Side-chain changes in a minibinder against ZapA

The site on the cell division protein ZapA posed a problem of mixed chemistry. Leucine, valine, alanine, methionine and phenylalanine side chains, spread over helices and strands, lay beside charged and polar groups, and a binder had to accommodate both kinds. The starting design was a 63-residue minibinder with two helices. All structures and binding outcomes described here were computed, and none was measured.

Target sequence: MSEQIPIDLKVLGHSFRLATTSDQQADLERAADLLNEKYNDFRRKAPRMEPSKLTIMVALELMQEVLAMNKSIQEYEHCERLLSTILEDVKEFS

Starting binder sequence: SPVYLDRETIENIIEGGLRAYREFARRGASEEESFIMFLLQLAANKAPINAEARRELEAAEAQ

Co-folded model of the target and the binder:
């Protein structure tokens, strides 16, 4: 059985303590680094943008990358509807 | 080099992130924190699937 261990991550200016397996820890740490890198890149391009909007810009770029992995553009429709639900929720706290 | 995935795999990646979002929201996390957890899980799920998909394409060509 894989044991879960606690890890601490800083992601887009927020701190999280997560239970994960050692197999998944490296993937989560790389994902956090990737997200923070995208965030910092956008902050350099738009230094006056609000942090919550920077987070949305990171989300849009990541989603574009995920959708670009699809072999057929028509297969994106359902995935886009699922993501749109979450993006509307985020918009409400800005 | 780009790796292409079918629709079902992309839906599974997004659904995994949605599950993380809902779990954090259920535990009382803010909407922003829950959304960030969605993004973290989405990014984490993307990278391993790229490597596996590449291996599967190479195996199919050997057939």
């Amino acid at each position: 059985m894989s044991e879960q261990i606690p890890i601490d991550l800083k992601v887009l200016g927020h701190s999280f303590r997560l239970a994960t397996t050692s197999d998944q820890q490296a993937d989560l740490e790389r994902a956090a680094d990737l997200l923070n890198e995208k965030y910092n890149d956008f902050r350099r391009k738009a230094p006056r943008m609000e942090p919550s909007k920077l987070t949305i810009m990171v989300a849009l770029e990541l989603m574009q990358e995920v959708l670009a992995m699809n072999k057929s553009i028509q297969e994106y429709e359902h995935c886009e509807r699922l993501l749109s639900t979450i993006l509307e929720d985020v918009k409400e706290f800005s | 080099s780009p790796v292409y995935l079918d629709r079902e795999t992309i839906e599974n990646i997004i659904e995994g992130g949605l599950r993380a979002y809902r779990e954090f929201a259920r535990r009382g996390a803010s909407e922003e924190e829950s959304f960030i957890m969605f993004l973290l899980q989405l990014a984490a799920n993307k990278a391993p699937i790229n490597a596996e998909a590449r291996r599967e394409l190479e195996a199919a060509e050997a057939q």

Each candidate was made from, and compared with, the reference, meaning the highest-ranked design up to that point.

The likely effect of L5E, as modelled, was that binding became neither stronger nor weaker. In the binder's opening loop, L5 had rested against target M69 and shared a backbone hydrogen bond with it. Glutamate kept no lasting contact, but binder D6 picked up target N70, which may have offset the loss. The starting design remained the reference.

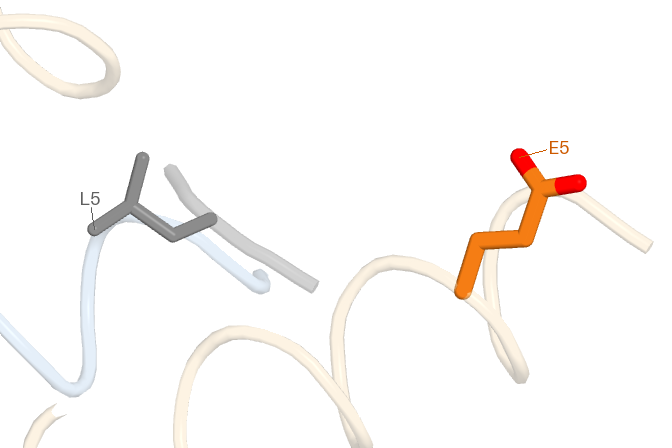
L5E is shown with the old binder overlaid on the new pose, the old side chain gray and the new one orange; target residues, blue in close-ups, were too distant to draw here. Dashes in these pictures mark polar contacts in a single prediction; the text follows the consensus of the predictions, so the two can differ.

A44L, in the second helix, was predicted to be binding-neutral. Alanine had only grazed target D27, L28 and A31, and leucine settled against all three, while binder A43 lost touch with target L62. There seemed to be room for a larger side chain but no net reward, and the change was not kept.

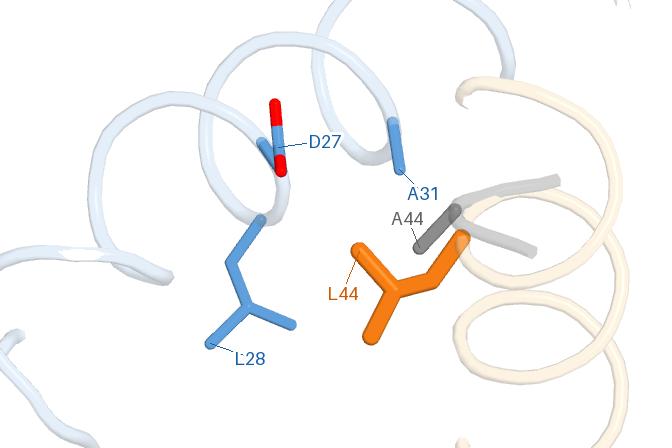
A44L is shown with target D27, L28 and A31.

L39Y produced weaker predicted binding and was dropped. From the middle of the second helix, leucine had lain against target L35 and A59, whereas the variant could not be placed on the target with confidence. A bulky ring with a polar hydroxyl probably fitted this nonpolar spot poorly.

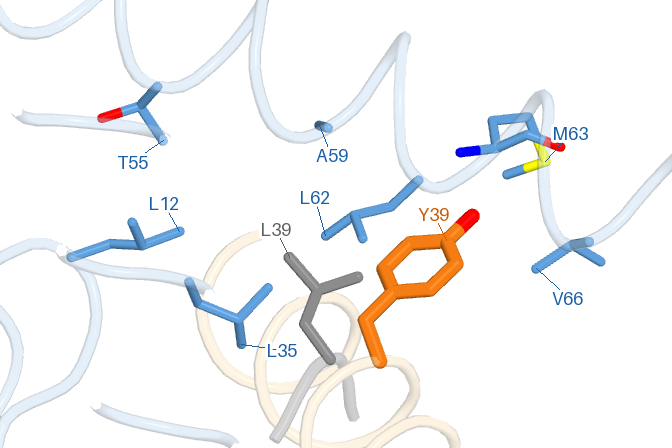
L39Y is shown among target residues including L35, A59 and L62.

The modelled grip of the F35L variant neither tightened nor loosened. Phenylalanine, in the second helix, had touched target T55, A59 and V90, and leucine retained T55 and V90. Binder E32 gained a contact with target S52 and a hydrogen bond to T55, while binder A43 lost target L62. A smaller hydrophobic residue thus appeared adequate, though F35 stayed.

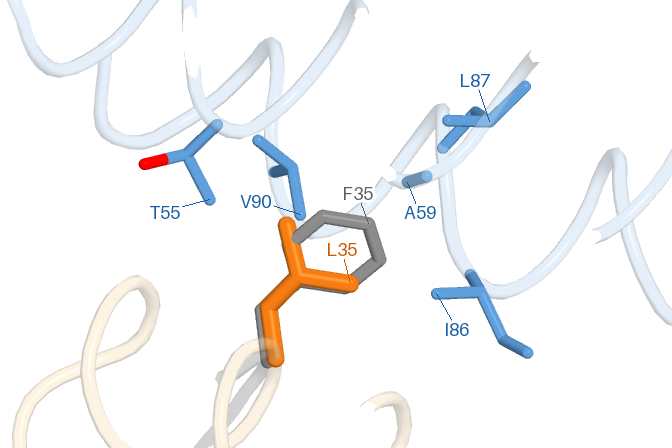
F35L is shown with target residues including T55, A59 and V90.

The A47Q variant's computed affinity seemed the same as the reference's. Glutamine turned a glancing contact between the second helix and target R30 into a fuller one. That alone apparently added little, and the change was not carried forward.

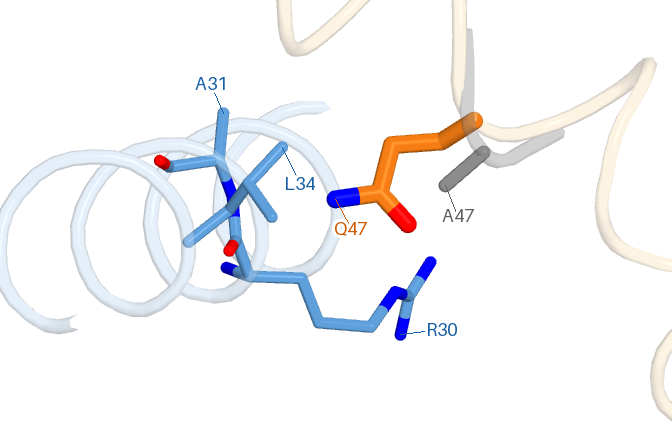
A47Q is shown beside target R30, A31 and L34.

Variant A43T came out at about parity in predicted affinity. This second-helix position held on to target A31 and L35 and exchanged L62 for L34. Binder K46 gained target L62, and binder L42 lost target V66. The slightly larger side chain seemed to redistribute the packing without improving it, so alanine stayed.

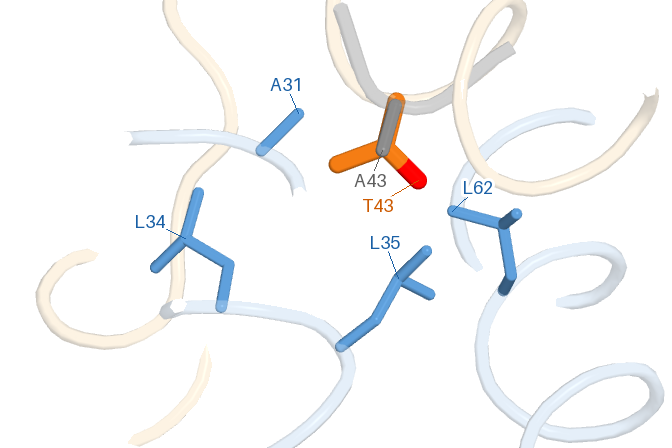
A43T is shown with target A31, L34, L35 and L62.

The effect of R7G, L18P, E33D and A43G together was predicted to be weaker binding. In the first helix, R7 had met target E75 and L18 had met target I86; in the second, E33 had met target F16 and A43 had met target A31, L35 and L62. No reliable bound arrangement emerged. Proline and glycine tend to destabilize helices, but no single change could be blamed, and all were discarded.

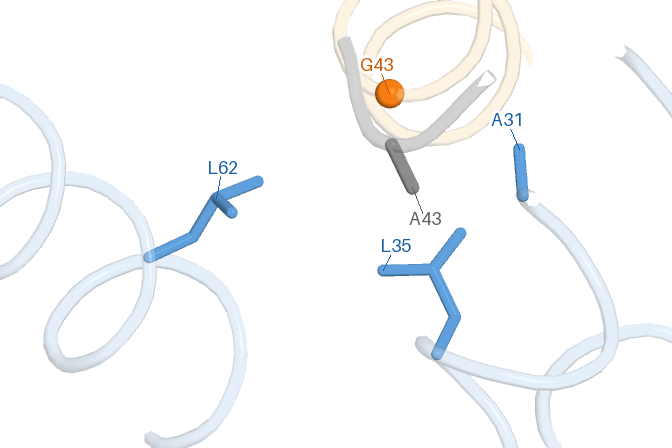
A43G is shown with target A31, L35 and L62.

L42V was a predicted gain for binding. Leucine, in the second helix, had contacted target L62 and V66. Valine contacted L62 and M63 instead, and binder L39 now reached target L62 as well. The shorter side chain, still hydrophobic, may have let the helix seat more snugly on this nonpolar stretch. This candidate became the reference.

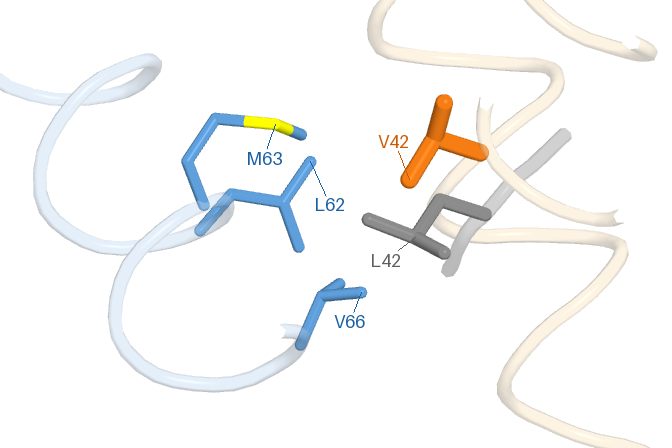
L42V is shown against target L62, M63 and V66.

Combining I10L, F35Y, L40F and N50L produced far weaker predicted binding, with no dependable placement on the target. Binder I10 had touched target V66, F35 had touched target T55 and A59, and N50 had brushed target M69. Binder L40 had nestled among target L28, A31, A32 and L35. Crowding by the enlarged side chains at 35 and 40 was plausible, although this candidate could not separate their effects. None of the changes was kept.

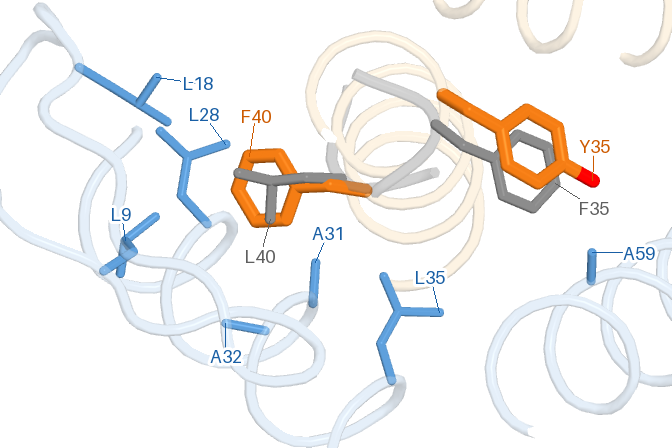
L40F and F35Y are shown with target residues including L28, A31, A32, L35 and A59.

The modelled grip of the N50I variant loosened. Asparagine, late in the second helix, had only skimmed target M69, and isoleucine made full contact with it. Such a hydrophobic pairing would ordinarily look favorable, so the contacts did not explain the result. N50 was retained.

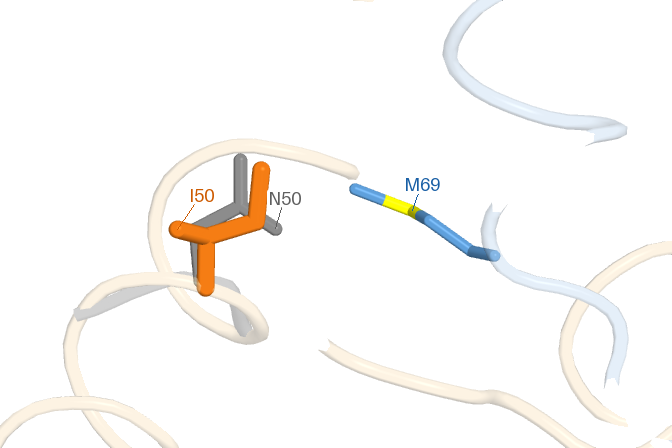
N50I is shown beside target M69, with the old binder overlaid on the new pose.

With F24V, L39A, L40F and L57I, computed affinity appeared far lower than the reference's, and the binding geometry was uncertain. Binder F24, in the first helix, had leaned on target L18, L39 on target A59 and L62, and L40 on the patch around target A31. Binder L57 had made no persistent contact. Shrinking two interface side chains while enlarging another may have spoiled the match in shape, and the set was rejected.

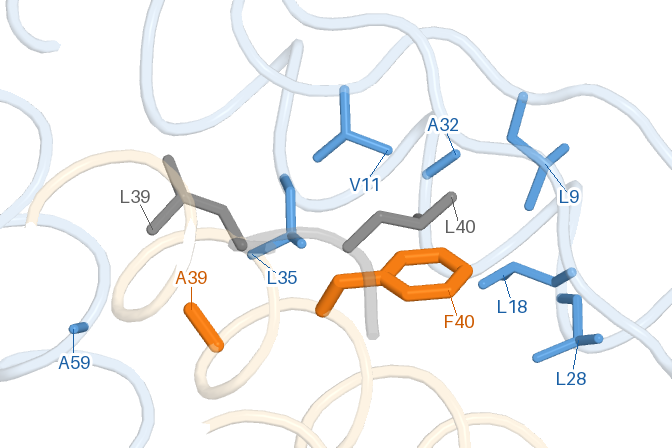
L40F and L39A are shown with target residues including L28, A32, L35 and A59.

The variant carrying P2N, M37Y, A44K and K46N showed a large loss in predicted affinity. Binder M37 had lain on the target's strand residues F16 and L18, and K46 had touched target M69 and formed a salt bridge with target E65. Binder A44 had made only marginal contact, and P2 none that lasted. Asparagine could not supply lysine's charge, but with no trustworthy model of the complex the cause stayed unresolved. The reference was unchanged.

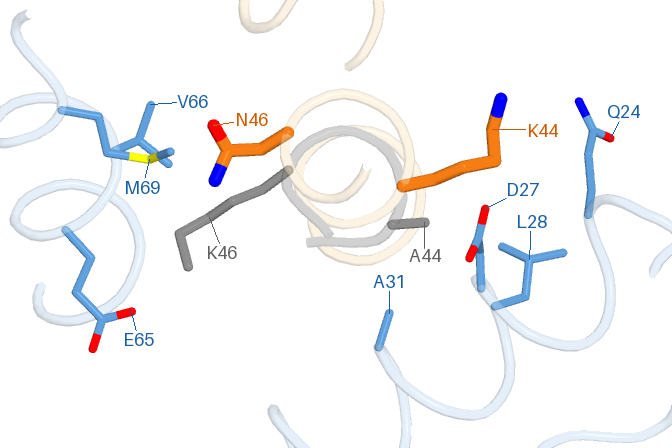
K46N and A44K are shown near target D27, L28, E65 and M69, with the variant overlaid on the earlier design's pose.

The effect of F35Y alone was computed to be much weaker binding. Phenylalanine had sat against target T55 and A59, and adding a single hydroxyl left the binder without a convincing bound position. The hydroxyl may have lacked either room or a hydrogen-bonding partner. This change could have sufficed for the loss in the earlier combination containing it, though that did not clear its companions. F35 stayed.

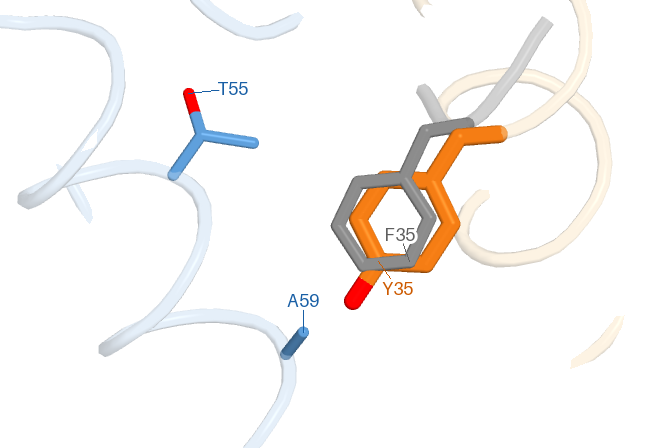
F35Y is shown with target T55 and A59.

K46I was computed to be a gain for binding. Isoleucine gave up the salt bridge from the second helix to target E65, kept target M69 and added V66, while binder I10 gained target N70. Nonpolar packing apparently more than repaid the lost charge pair. This candidate, carrying L42V and K46I, became the reference.

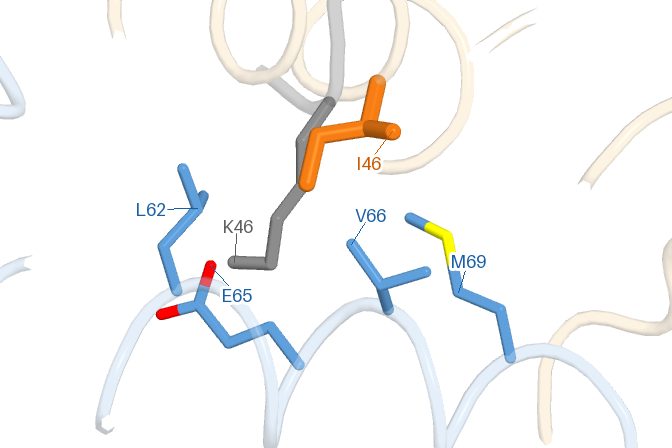
K46I is shown with target L62, E65, V66 and M69, with the old binder overlaid on the new pose.

E33A produced far weaker predicted binding and was not adopted. Near the start of the second helix, glutamate had lain along target H14 and F16, and with alanine no well-defined complex was obtained. A methyl group was perhaps too short to reach those strand residues, though the loss of charge could also have mattered.

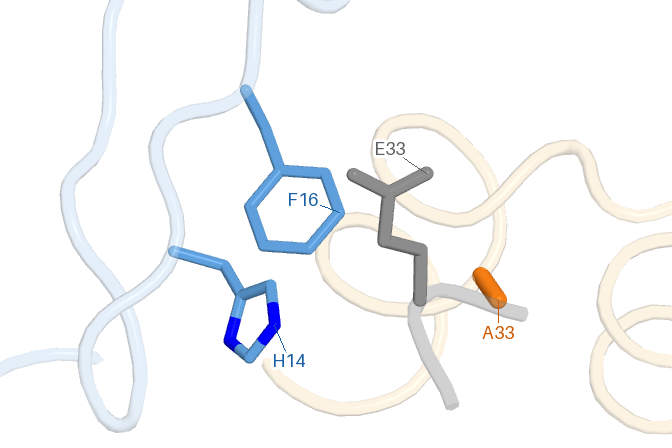
E33A is shown beside target H14 and F16, with the variant overlaid on the earlier design's pose.

With R7H, Y21F, F24R and F35N, the modelled grip loosened greatly, and the binder's placement became unreliable. In the reference, R7 had contacted target H78, F24 had covered target F16 and L18, and F35 had met target T55 and A59, while Y21 had no regular partner on the target. Replacing two interface phenylalanines with polar or charged residues probably cost hydrophobic burial, but the changes were not separated. All were dropped.

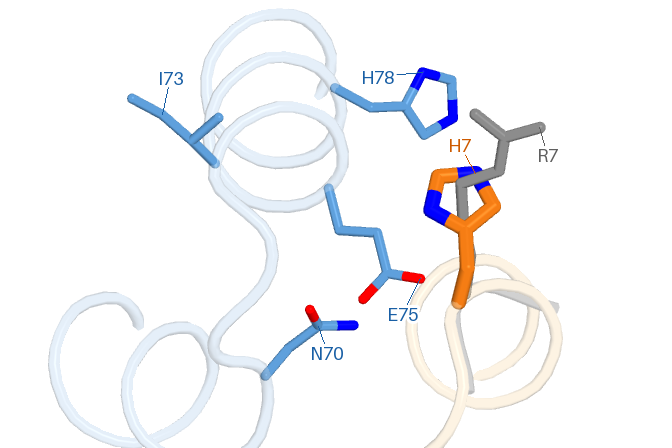
R7H is shown with target N70, I73, E75 and H78.

The F35E variant's predicted affinity appeared far lower than the reference's. Glutamate failed to hold the contacts with target T55 and A59, and a new one between binder P48 and target D27 did not compensate. Since leucine had been tolerated and tyrosine had not, position 35 seemed to need a wholly nonpolar side chain more than a ring. Phenylalanine was kept.

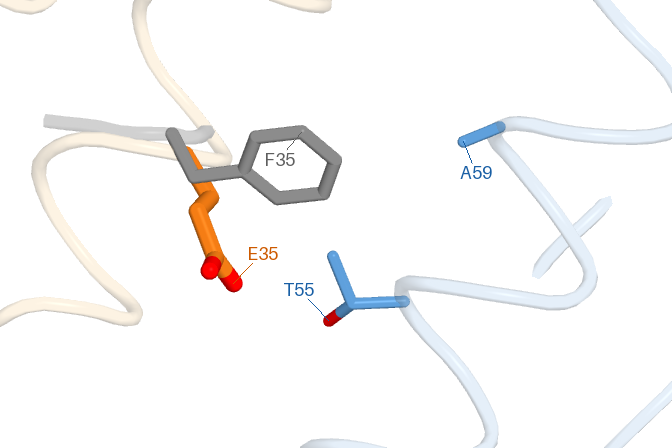
F35E is shown with target T55 and A59.

The variant combining I46K, A47L, I49A and A51R, all in the second helix, showed a large gain in predicted affinity. The restored K46 recovered its salt bridge with target E65 while keeping isoleucine's contacts with target V66 and M69. Where A47 had just grazed target L34, L47 lay against target D27 and R30. Position 51 had lacked a stable contact, and arginine there formed a salt bridge with target D27. Position 49 engaged the target steadily in neither form. In the opening loop, binder Y4 added target M69 and Q74, and binder L5 added a backbone hydrogen bond to target K71. Charge pairing and broader packing plausibly worked together, though no change could be credited alone. This candidate became the reference.

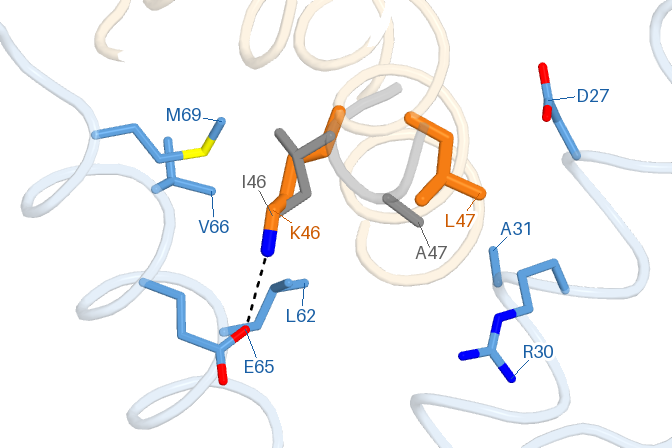
I46K and A47L are shown with target residues including D27, R30, E65, V66 and M69.

That last candidate was the best overall and was predicted to bind far better than the starting design, through a confidently modelled interface. It differed from the start by L42V, A47L, I49A and A51R, position 46 having returned to lysine.

Final binder sequence: SPVYLDRETIENIIEGGLRAYREFARRGASEEESFIMFLLQVAANKLPANREARRELEAAEAQ

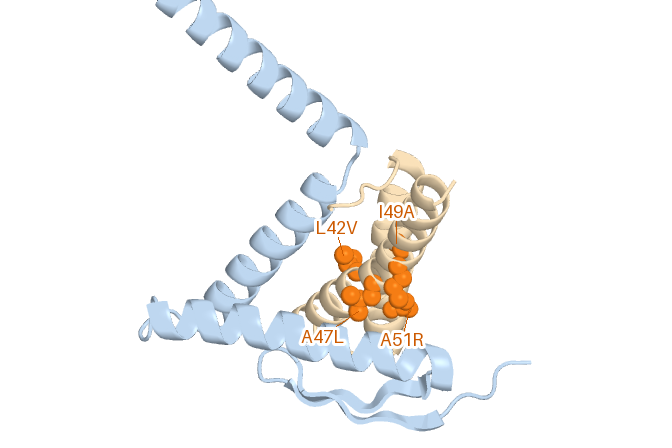
The whole final complex is shown with the target pale blue, the binder pale orange and the side chains that differ from the start as orange spheres.

The predictions favored a binder whose second helix laid a closely fitted hydrophobic face on ZapA. Binder F35, L39 and V42 covered target T55, A59, L62 and M63; binder L40 and A43 met the helix bearing target A31 and L35; and binder F24, I36 and M37 covered the strands. Position 35 accepted phenylalanine or leucine, 39 preferred leucine to tyrosine, 42 preferred valine to leucine, and 43 accepted alanine or threonine. Around that core, the predictions favored glutamate over alanine at 33 and a side chain at 46 that reached target V66 and M69. The highest-ranked arrangement paired binder K46 and R51 with target E65 and D27, with L47 between them.

The changes to avoid were a hydroxyl or an acidic group at 35, tyrosine at 39, alanine at 33 and isoleucine at 50. Phenylalanine at 40 and helix-breaking residues were suspect, but appeared only in combinations. Added contact alone, as in the single changes at 44, 47 and 50, did not improve predicted binding.